# Shaping a nanobody against a Paenibacillus antirepressor domain protein

The surface covered by this nanobody combined a strand with exposed backbone and neighboring helices bearing charged and hydrophobic side chains. It belonged to an antirepressor C-terminal domain-containing protein from Paenibacillus. Every structure and binding effect here was computed, and none was measured in an experiment.

The target sequence, possibly one domain of the protein: MIDIEQVRERKKLRLDILAELYQLWFGGESSSLVGTKRDIYQERNTERHLAFHYLFGMKFIHIKPKDGEGMDEILSISITAEGIEFLESNLDNE

The starting nanobody: QVQLQESGGGLVQAGGSLRLSCAASGTSVSKNNMGWYRQAPGKEREFVATIDRFGGTNYADSVKGRFTISRDNAKNTVYLQMNSLKPEDTAVYYCAVLLNDDDAKYYWGQGTQVTVSS

Predicted structure:
Amino acid sequence: MIDIEQVRERKKLRLDILAELYQLWFGGESSSLVGTKRDIYQERNTERHLAFHYLFGMKFIHIKPKDGEGMDEILSISITAEGIEFLESNLDNE
Amino acid sequence: QVQLQESGGGLVQAGGSLRLSCAASGTSVSKNNMGWYRQAPGKEREFVATIDRFGGTNYADSVKGRFTISRDNAKNTVYLQMNSLKPEDTAVYYCAVLLNDDDAKYYWGQGTQVTVSS
């Protein structure tokens, strides 16, 4: 049986991540979220890791490895044109 | 130009406490990911603690519950409170900043020596 409340929470998490990246892209100082895997995925946060995997698979975000290994690997993550369009369409429905 | 200056290291007996400070210039501790790493003689530099620009923290398993990372944005300074120190904590401790820019790399301080005697 699918847990409807968990589905809503997962959708919200994806949109919250996109909104953060959207604000970075249009905010004027930096177009990308930069951090280690540890800090970005918040170690042991399975739902957050799944959300990034989903957004990457949908091509809504770009993930660029920069340096390092394991949990110290530095990533640069940015929203794509597809992600921007998706987020803006969802804001219009709300 | 980004510069990081560590202080507060020294010799302390096992079970004791120290507070390390990292004063930053050329960048803001509130706008970047900050961290502490350490390097013992003959070993590779290892992660100790980070505080991201949103206030989220992470700790190495070996220091959880004993060390606390924090920052004072008004002083542009990051701290590492080290309690219940063990001889295994003996190392040079480095402050680091990860700028949220295209370079996407750590900038390092000079390090401060922490020596824990039994």
């Amino acid at each position: 049986m699918i847990d409807i409340e968990q589905v809503r929470e997962r959708k919200k998490l994806r949109l919250d991540i996109l909104a953060e990246l959207y604000q970075l892209w249009f905010g004027g100082e930096s177009s990308s979220l930069v951090g280690t895997k540890r800090d970005i995925y918040q170690e042991r946060n399975t739902e957050r890791h799944l959300a990034f995997h989903y957004l990457f698979g949908m091509k809504f975000i770009h993930i660029k490895p920069k340096d390092g290994e394991g949990m110290d690997e530095i990533l640069s993550i940015s929203i794509t044109a597809e992600g921007i369009e998706f987020l803006e369409s969802n804001l219009d429905n709300e | 130009q980004v510069q990081l200056q560590e202080s507060g290291g020294g010799l302390v007996q096992a079970g004791g406490s120290l507070r390390l400070s990292c004063a930053a210039s050329g960048t803001s501790v509130s706008k970047n990911n900050m961290g502490w790493y350490r390097q013992a003689p003959g070993k590779e530099r290892e992660f100790v603690a980070t505080i991201d620009r949103f206030g989220g923290t992470n700790y190495a398993d070996s220091v959880k519950g004993r060390f606390t990372i924090s920052r004072d944005n008004a002083k542009n300074t990051v701290y590492l409170q080290m309690n219940s120190l063990k001889p295994e904590d003996t190392a040079v401790y480095y402050c680091a900043v990860l700028l949220n820019d295209d370079d996407a790399k750590y900038y390092w301080g000079q390090g401060t020596q922490v020596t824990v005697s039994s």

Numbering ran sequentially along each chain, without an antibody scheme. At the start, the binder's CDR2 loop placed Thr50 and Asn58 against target Asp39, and Phe54 against target Glu20 and Leu33. In CDR3, Leu98 and Asn100 met the strand around target Val34. A script chose the changes, making each design from the best one so far, the reference.

## CDR2 and the target helices

The first design combined Thr50Ile and Asp52Leu, and it ranked far worse than the start. Binder Thr50 had hydrogen-bonded to target Asp39, which Asp52 only grazed. Hydrocarbon side chains cannot donate such a bond, which may have mattered, but the variant could not be placed reliably.

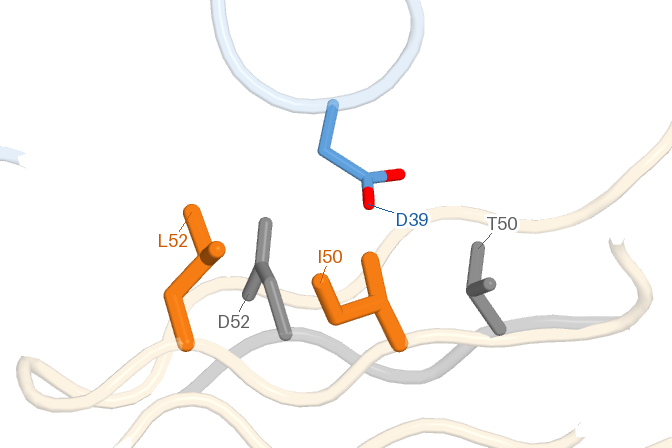
Thr50Ile and Asp52Leu beside target Asp39, with old side chains in gray, new ones in orange and the target in blue. Each close-up shows one of several predicted models, with close polar atoms joined by dashes; the text follows the consensus of the predictions, so the two can differ.

Phe54Leu was predicted to boost binding and became the reference. Leucine kept the ring's contacts with target Glu20 and Leu33 and added Arg48 and Phe52. Salt bridges also appeared from binder Asp52 to target Arg48 and from binder Arg53 to target Glu20, although binder Tyr37 lost its hydrogen bond to target Asp72. The smaller side chain probably let the loop settle more snugly.

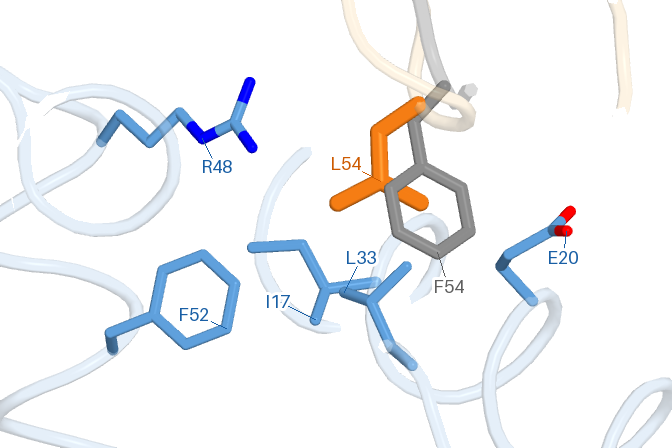
Phe54Leu among target Glu20, Leu33, Arg48 and Phe52, with the old binder laid onto the new pose.

With Arg53Asn and Thr57Leu, the nanobody was expected to be a far weaker binder. Besides its salt bridge, Arg53 had rested against target Leu24 and Leu33, while Thr57 had bonded to target Gln42 through its backbone. No dependable pose emerged. Losing arginine's reach and charge was a plausible cause, though the changes were not separated.

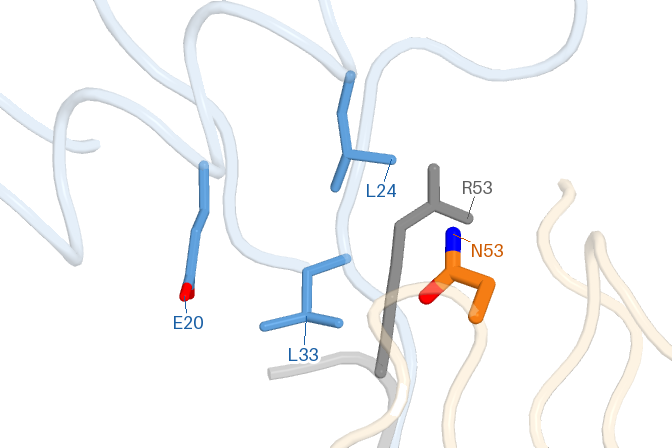
Arg53Asn beside target Glu20, Leu24 and Leu33.

## Around target Asp39 and the adjoining strand

Asn33Leu with Thr57Ile ranked better, and both were carried forward. In CDR1, Asn33 had only brushed target Gly35, Thr36 and Asp39, whereas leucine packed against Asp39. Binder Ile57 kept the backbone hydrogen bond to target Gln42, which needs no particular side chain. Closer packing may have helped, but the credit belonged to the pair.

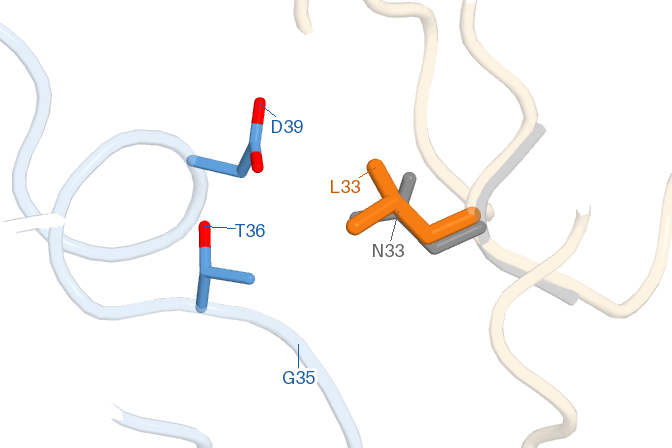
Asn33Leu beside target Gly35, Thr36 and Asp39.

In CDR3, Asn100Ile and Ala104Met were predicted to diminish binding sharply. Asn100 had hydrogen-bonded to the backbone of target Ser32 and Val34, and Ala104 had touched target Lys66. Isoleucine's side chain could not supply those bonds, and methionine added bulk. Either might explain why the binder's placement became uncertain.

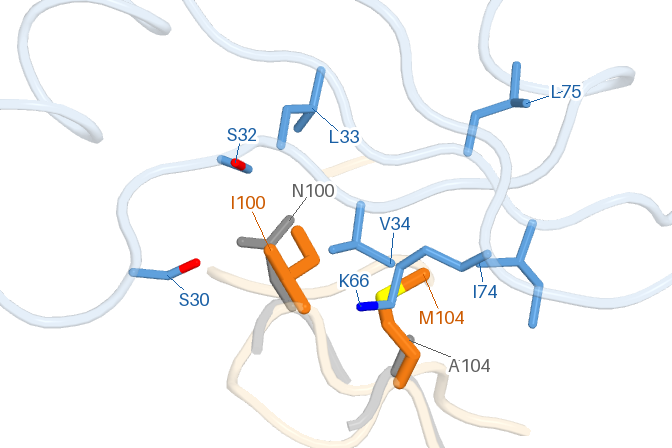
Asn100Ile and Ala104Met laid onto the earlier pose, near target Ser32, Val34 and Lys66.

Thr50Arg alone ranked far worse than the reference. Threonine had both packed against target Asp39 and hydrogen-bonded to it. A positive charge might seem a natural partner for aspartate, but no convincing complex formed. Arginine was probably too long for the space, and nearby target Arg38 may have repelled it.

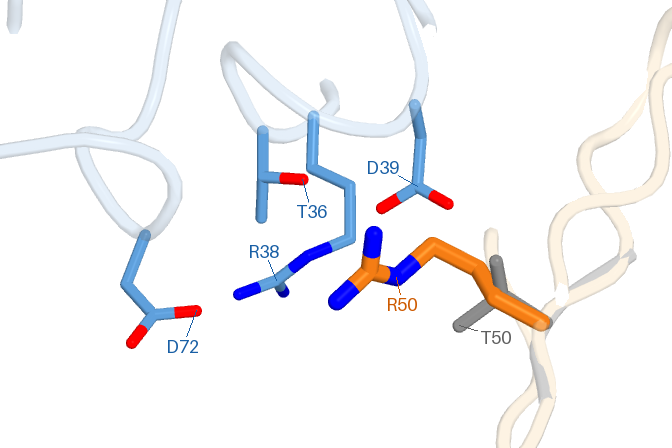
Thr50Arg laid onto the earlier pose, near target Thr36, Arg38, Asp39 and Asp72.

## CDR2 from target Glu20 to Gln42

The design carrying Leu54Gly and Gly56Lys was expected to be a much weaker binder. Glycine retained none of leucine's steady contacts. Binder Asp52 lost its salt bridge, and Arg53 lost its packing against the two target leucines. New contacts from binder Lys56 to target Gln42 and from binder Tyr106 to target Ile74 apparently could not compensate.

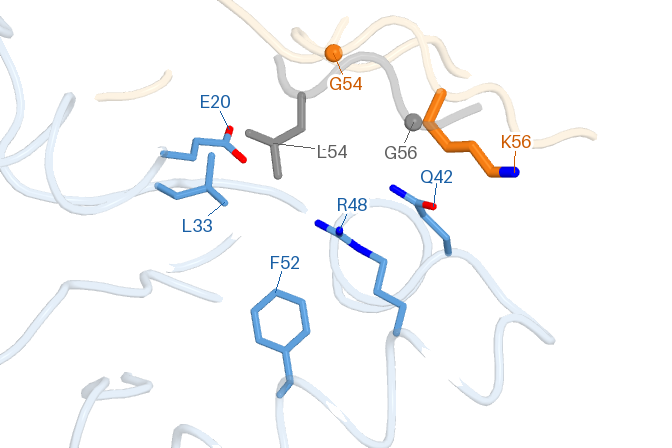
Leu54Gly and Gly56Lys with target Glu20, Leu33, Gln42, Arg48 and Phe52.

Together, Asn58Gln and Asp101Thr were predicted to boost binding, giving a new reference. Asn58 had touched target Arg38 and hydrogen-bonded to its backbone. Glutamine, one carbon longer, gave up that bond but lay across target Arg38, Asp39 and Gln42. Binder position 101 only skimmed target Ser30 and Val34, before and after. The broader packing, the removed charge or both could have contributed.

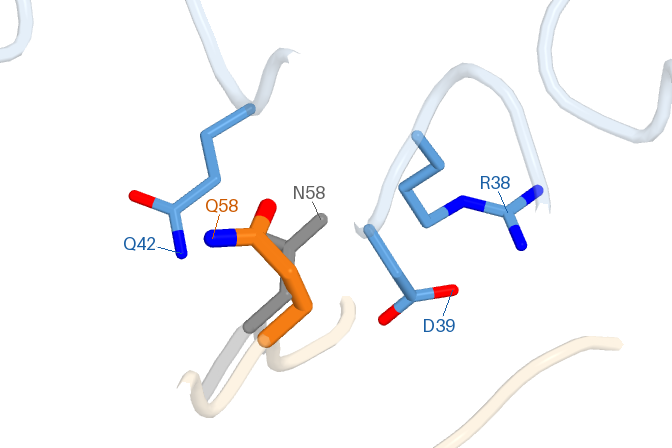
Asn58Gln beside target Arg38, Asp39 and Gln42.

Arg53Gln, made by itself, ranked far worse. Arginine had paired its charged tip with target Glu20 while lying against target Leu24 and Leu33. With the shorter, neutral glutamine, the binder had no trustworthy placement, suggesting that polarity alone could not replace that combination of length and charge.

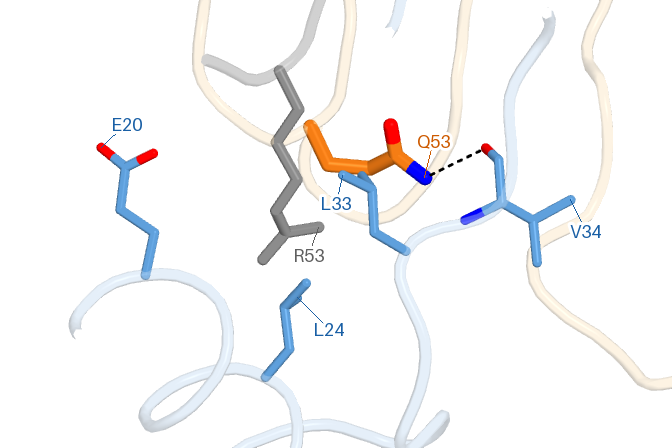
Arg53Gln beside target Glu20, Leu24, Leu33 and Val34.

Leu54Phe with Asp102Leu was predicted to diminish binding greatly. The restored ring touched target Glu20 and Leu33 but missed Arg48 and Phe52, and the salt bridges of binder Asp52 and Arg53 vanished, though others formed elsewhere. Binder position 102 kept its backbone hydrogen bond to target Lys66. This mirrored the earlier single change at position 54, pointing to phenylalanine as the likelier cause.

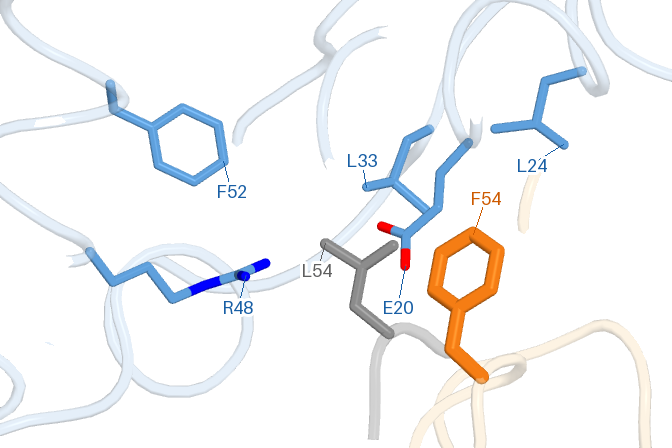
Leu54Phe among target Glu20, Leu24, Leu33, Arg48 and Phe52.

## CDR3 along the target strands

Thr101Val and Ala104Glu gave a design that ranked far worse. Both original residues had made only glancing contacts, Thr101 with target Ser30 and Val34, and Ala104 with target Val34, Lys66 and Ile74. The new pose was unreliable, and those light contacts did not explain so large a drop.

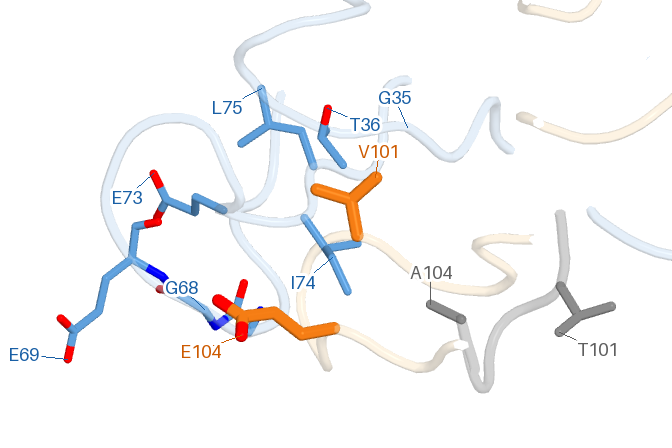
Ala104Glu and Thr101Val laid onto the earlier pose, with target Asp67, Glu69, Glu73 and Ile74.

Ala104Trp was expected to make a far weaker binder. The large ring packed against target Val34, Lys66 and Ile74, which alanine had scarcely reached. However, binder Asp102 lost its backbone bond to Lys66, and binder Leu54 lost contact with target Leu33 and Phe52. Making room for tryptophan seemed to disturb the fit elsewhere.

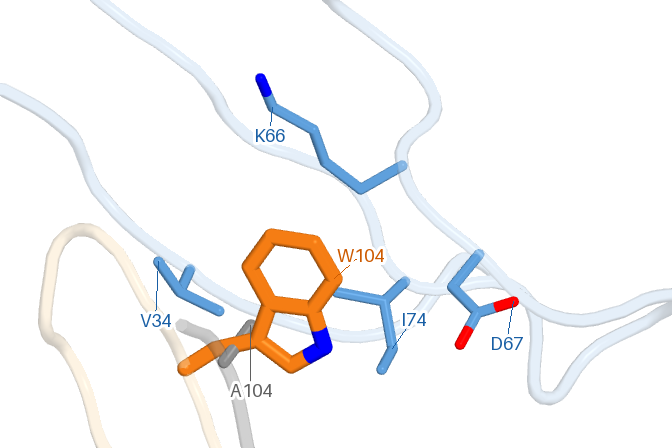
Ala104Trp beside target Val34, Lys66, Asp67 and Ile74.

On its own, Asn100Gly ranked far worse. It removed the amide that had bonded to the backbone of target Ser32 and Val34, along with the packing against target Leu33 and Val34. No reliable complex remained, suggesting that this side chain anchored CDR3, although glycine's flexibility may also have hurt.

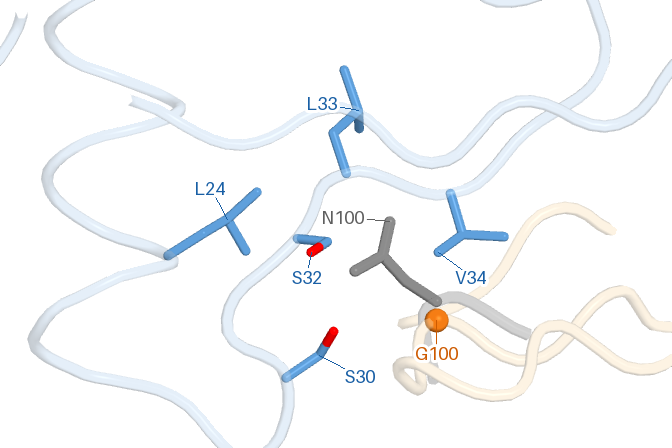
Asn100Gly beside target Ser30, Ser32, Leu33 and Val34.

## The loops around target Leu33

Combining Arg53Leu with Asn100Ile was predicted to diminish binding severely. Both original residues had touched target Leu33, so hydrophobic replacements might look reasonable. Yet leucine could not form the salt bridge to target Glu20, nor isoleucine the side-chain bonds to the target backbone. Those losses probably explained the unresolved pose.

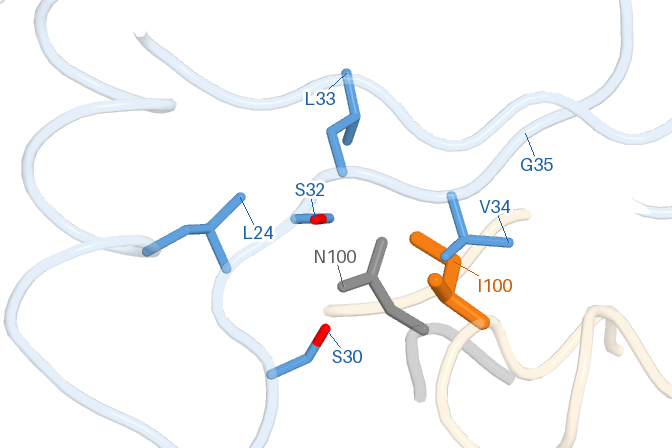
Asn100Ile laid onto the earlier pose, near target Ser32, Leu33 and Val34.

With Asp52Glu and Leu54Asn, the design ranked far worse. Glutamate kept the negative charge but lost the bridge to target Arg48, merely brushing target Asp39 and Gln42. Asparagine, close to leucine in size but polar, hardly touched target Glu20 and Arg48. The binder shifted, and its Arg53 lost the bridge to Glu20. Matching charge and rough size was apparently insufficient.

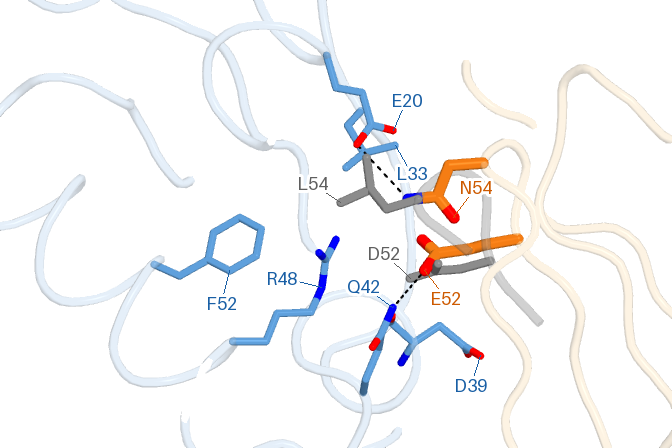
Leu54Asn and Asp52Glu with target Glu20, Asp39, Gln42, Arg48 and Phe52.

Asn100His was expected to yield a much weaker binder. Histidine leaned on target Ser30 and bonded to it through its own backbone, but the bonds to target Ser32 and Val34 were gone. Binder Gln58 also lost contact with target Asp39. Histidine can form hydrogen bonds, so the site likely depended on the geometry of asparagine's amide.

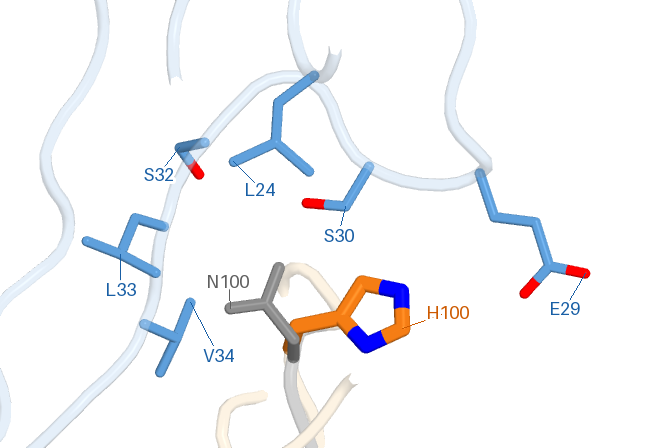
Asn100His beside target Ser30, Ser32, Leu33 and Val34.

Changing the binder by Leu33Gln and Arg53Pro ranked far worse. Binder Leu33 had rested against target Asp39, while Arg53 had engaged target Glu20, Leu24 and Leu33. The variant's placement was uncertain. Proline removed the charge and may have distorted CDR2, though glutamine's share remained unknown.

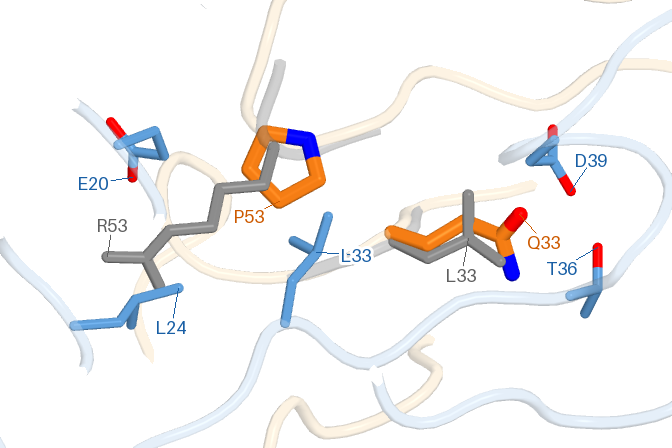
Arg53Pro and Leu33Gln laid onto the earlier pose, with target Glu20, Leu24, Leu33 and Asp39.

## The whole interface

The best design carried Asn33Leu, Phe54Leu, Thr57Ile, Asn58Gln and Asp101Thr. It ranked far better than the start, and its interface was predicted with confidence.

Its sequence: QVQLQESGGGLVQAGGSLRLSCAASGTSVSKNLMGWYRQAPGKEREFVATIDRLGGIQYADSVKGRFTISRDNAKNTVYLQMNSLKPEDTAVYYCAVLLNTDDAKYYWGQGTQVTVSS

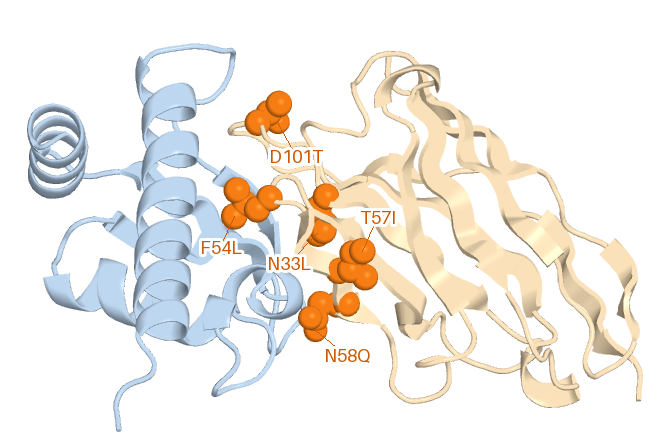
The final complex, with the target in pale blue, the binder in pale orange and side chains differing from the start as orange spheres.

The predictions favored a CDR2 with leucine at position 54, fitted among target Glu20, Leu33, Arg48 and Phe52. Beside it, binder Asp52 and Arg53 supplied opposite charges for target Arg48 and Glu20, and the small, polar Thr50 bonded to target Asp39. In CDR3, they favored the amide of Asn100 against the target backbone and a small residue at position 104.

Binder Leu33 and Gln58 added packing around target Asp39, though each arrived with a companion change. Binder Phe47, Lys64 and Leu98 also met the target but were never varied.

The predictions argued against bulk at binder positions 50 and 104, against replacing Arg53 or Asn100, and against an aromatic ring at position 54, with paired changes also casting doubt on glycine or asparagine there. Above all, they favored added packing that left the CDR2 salt bridges and the hydrogen bonds of Asn100 in place.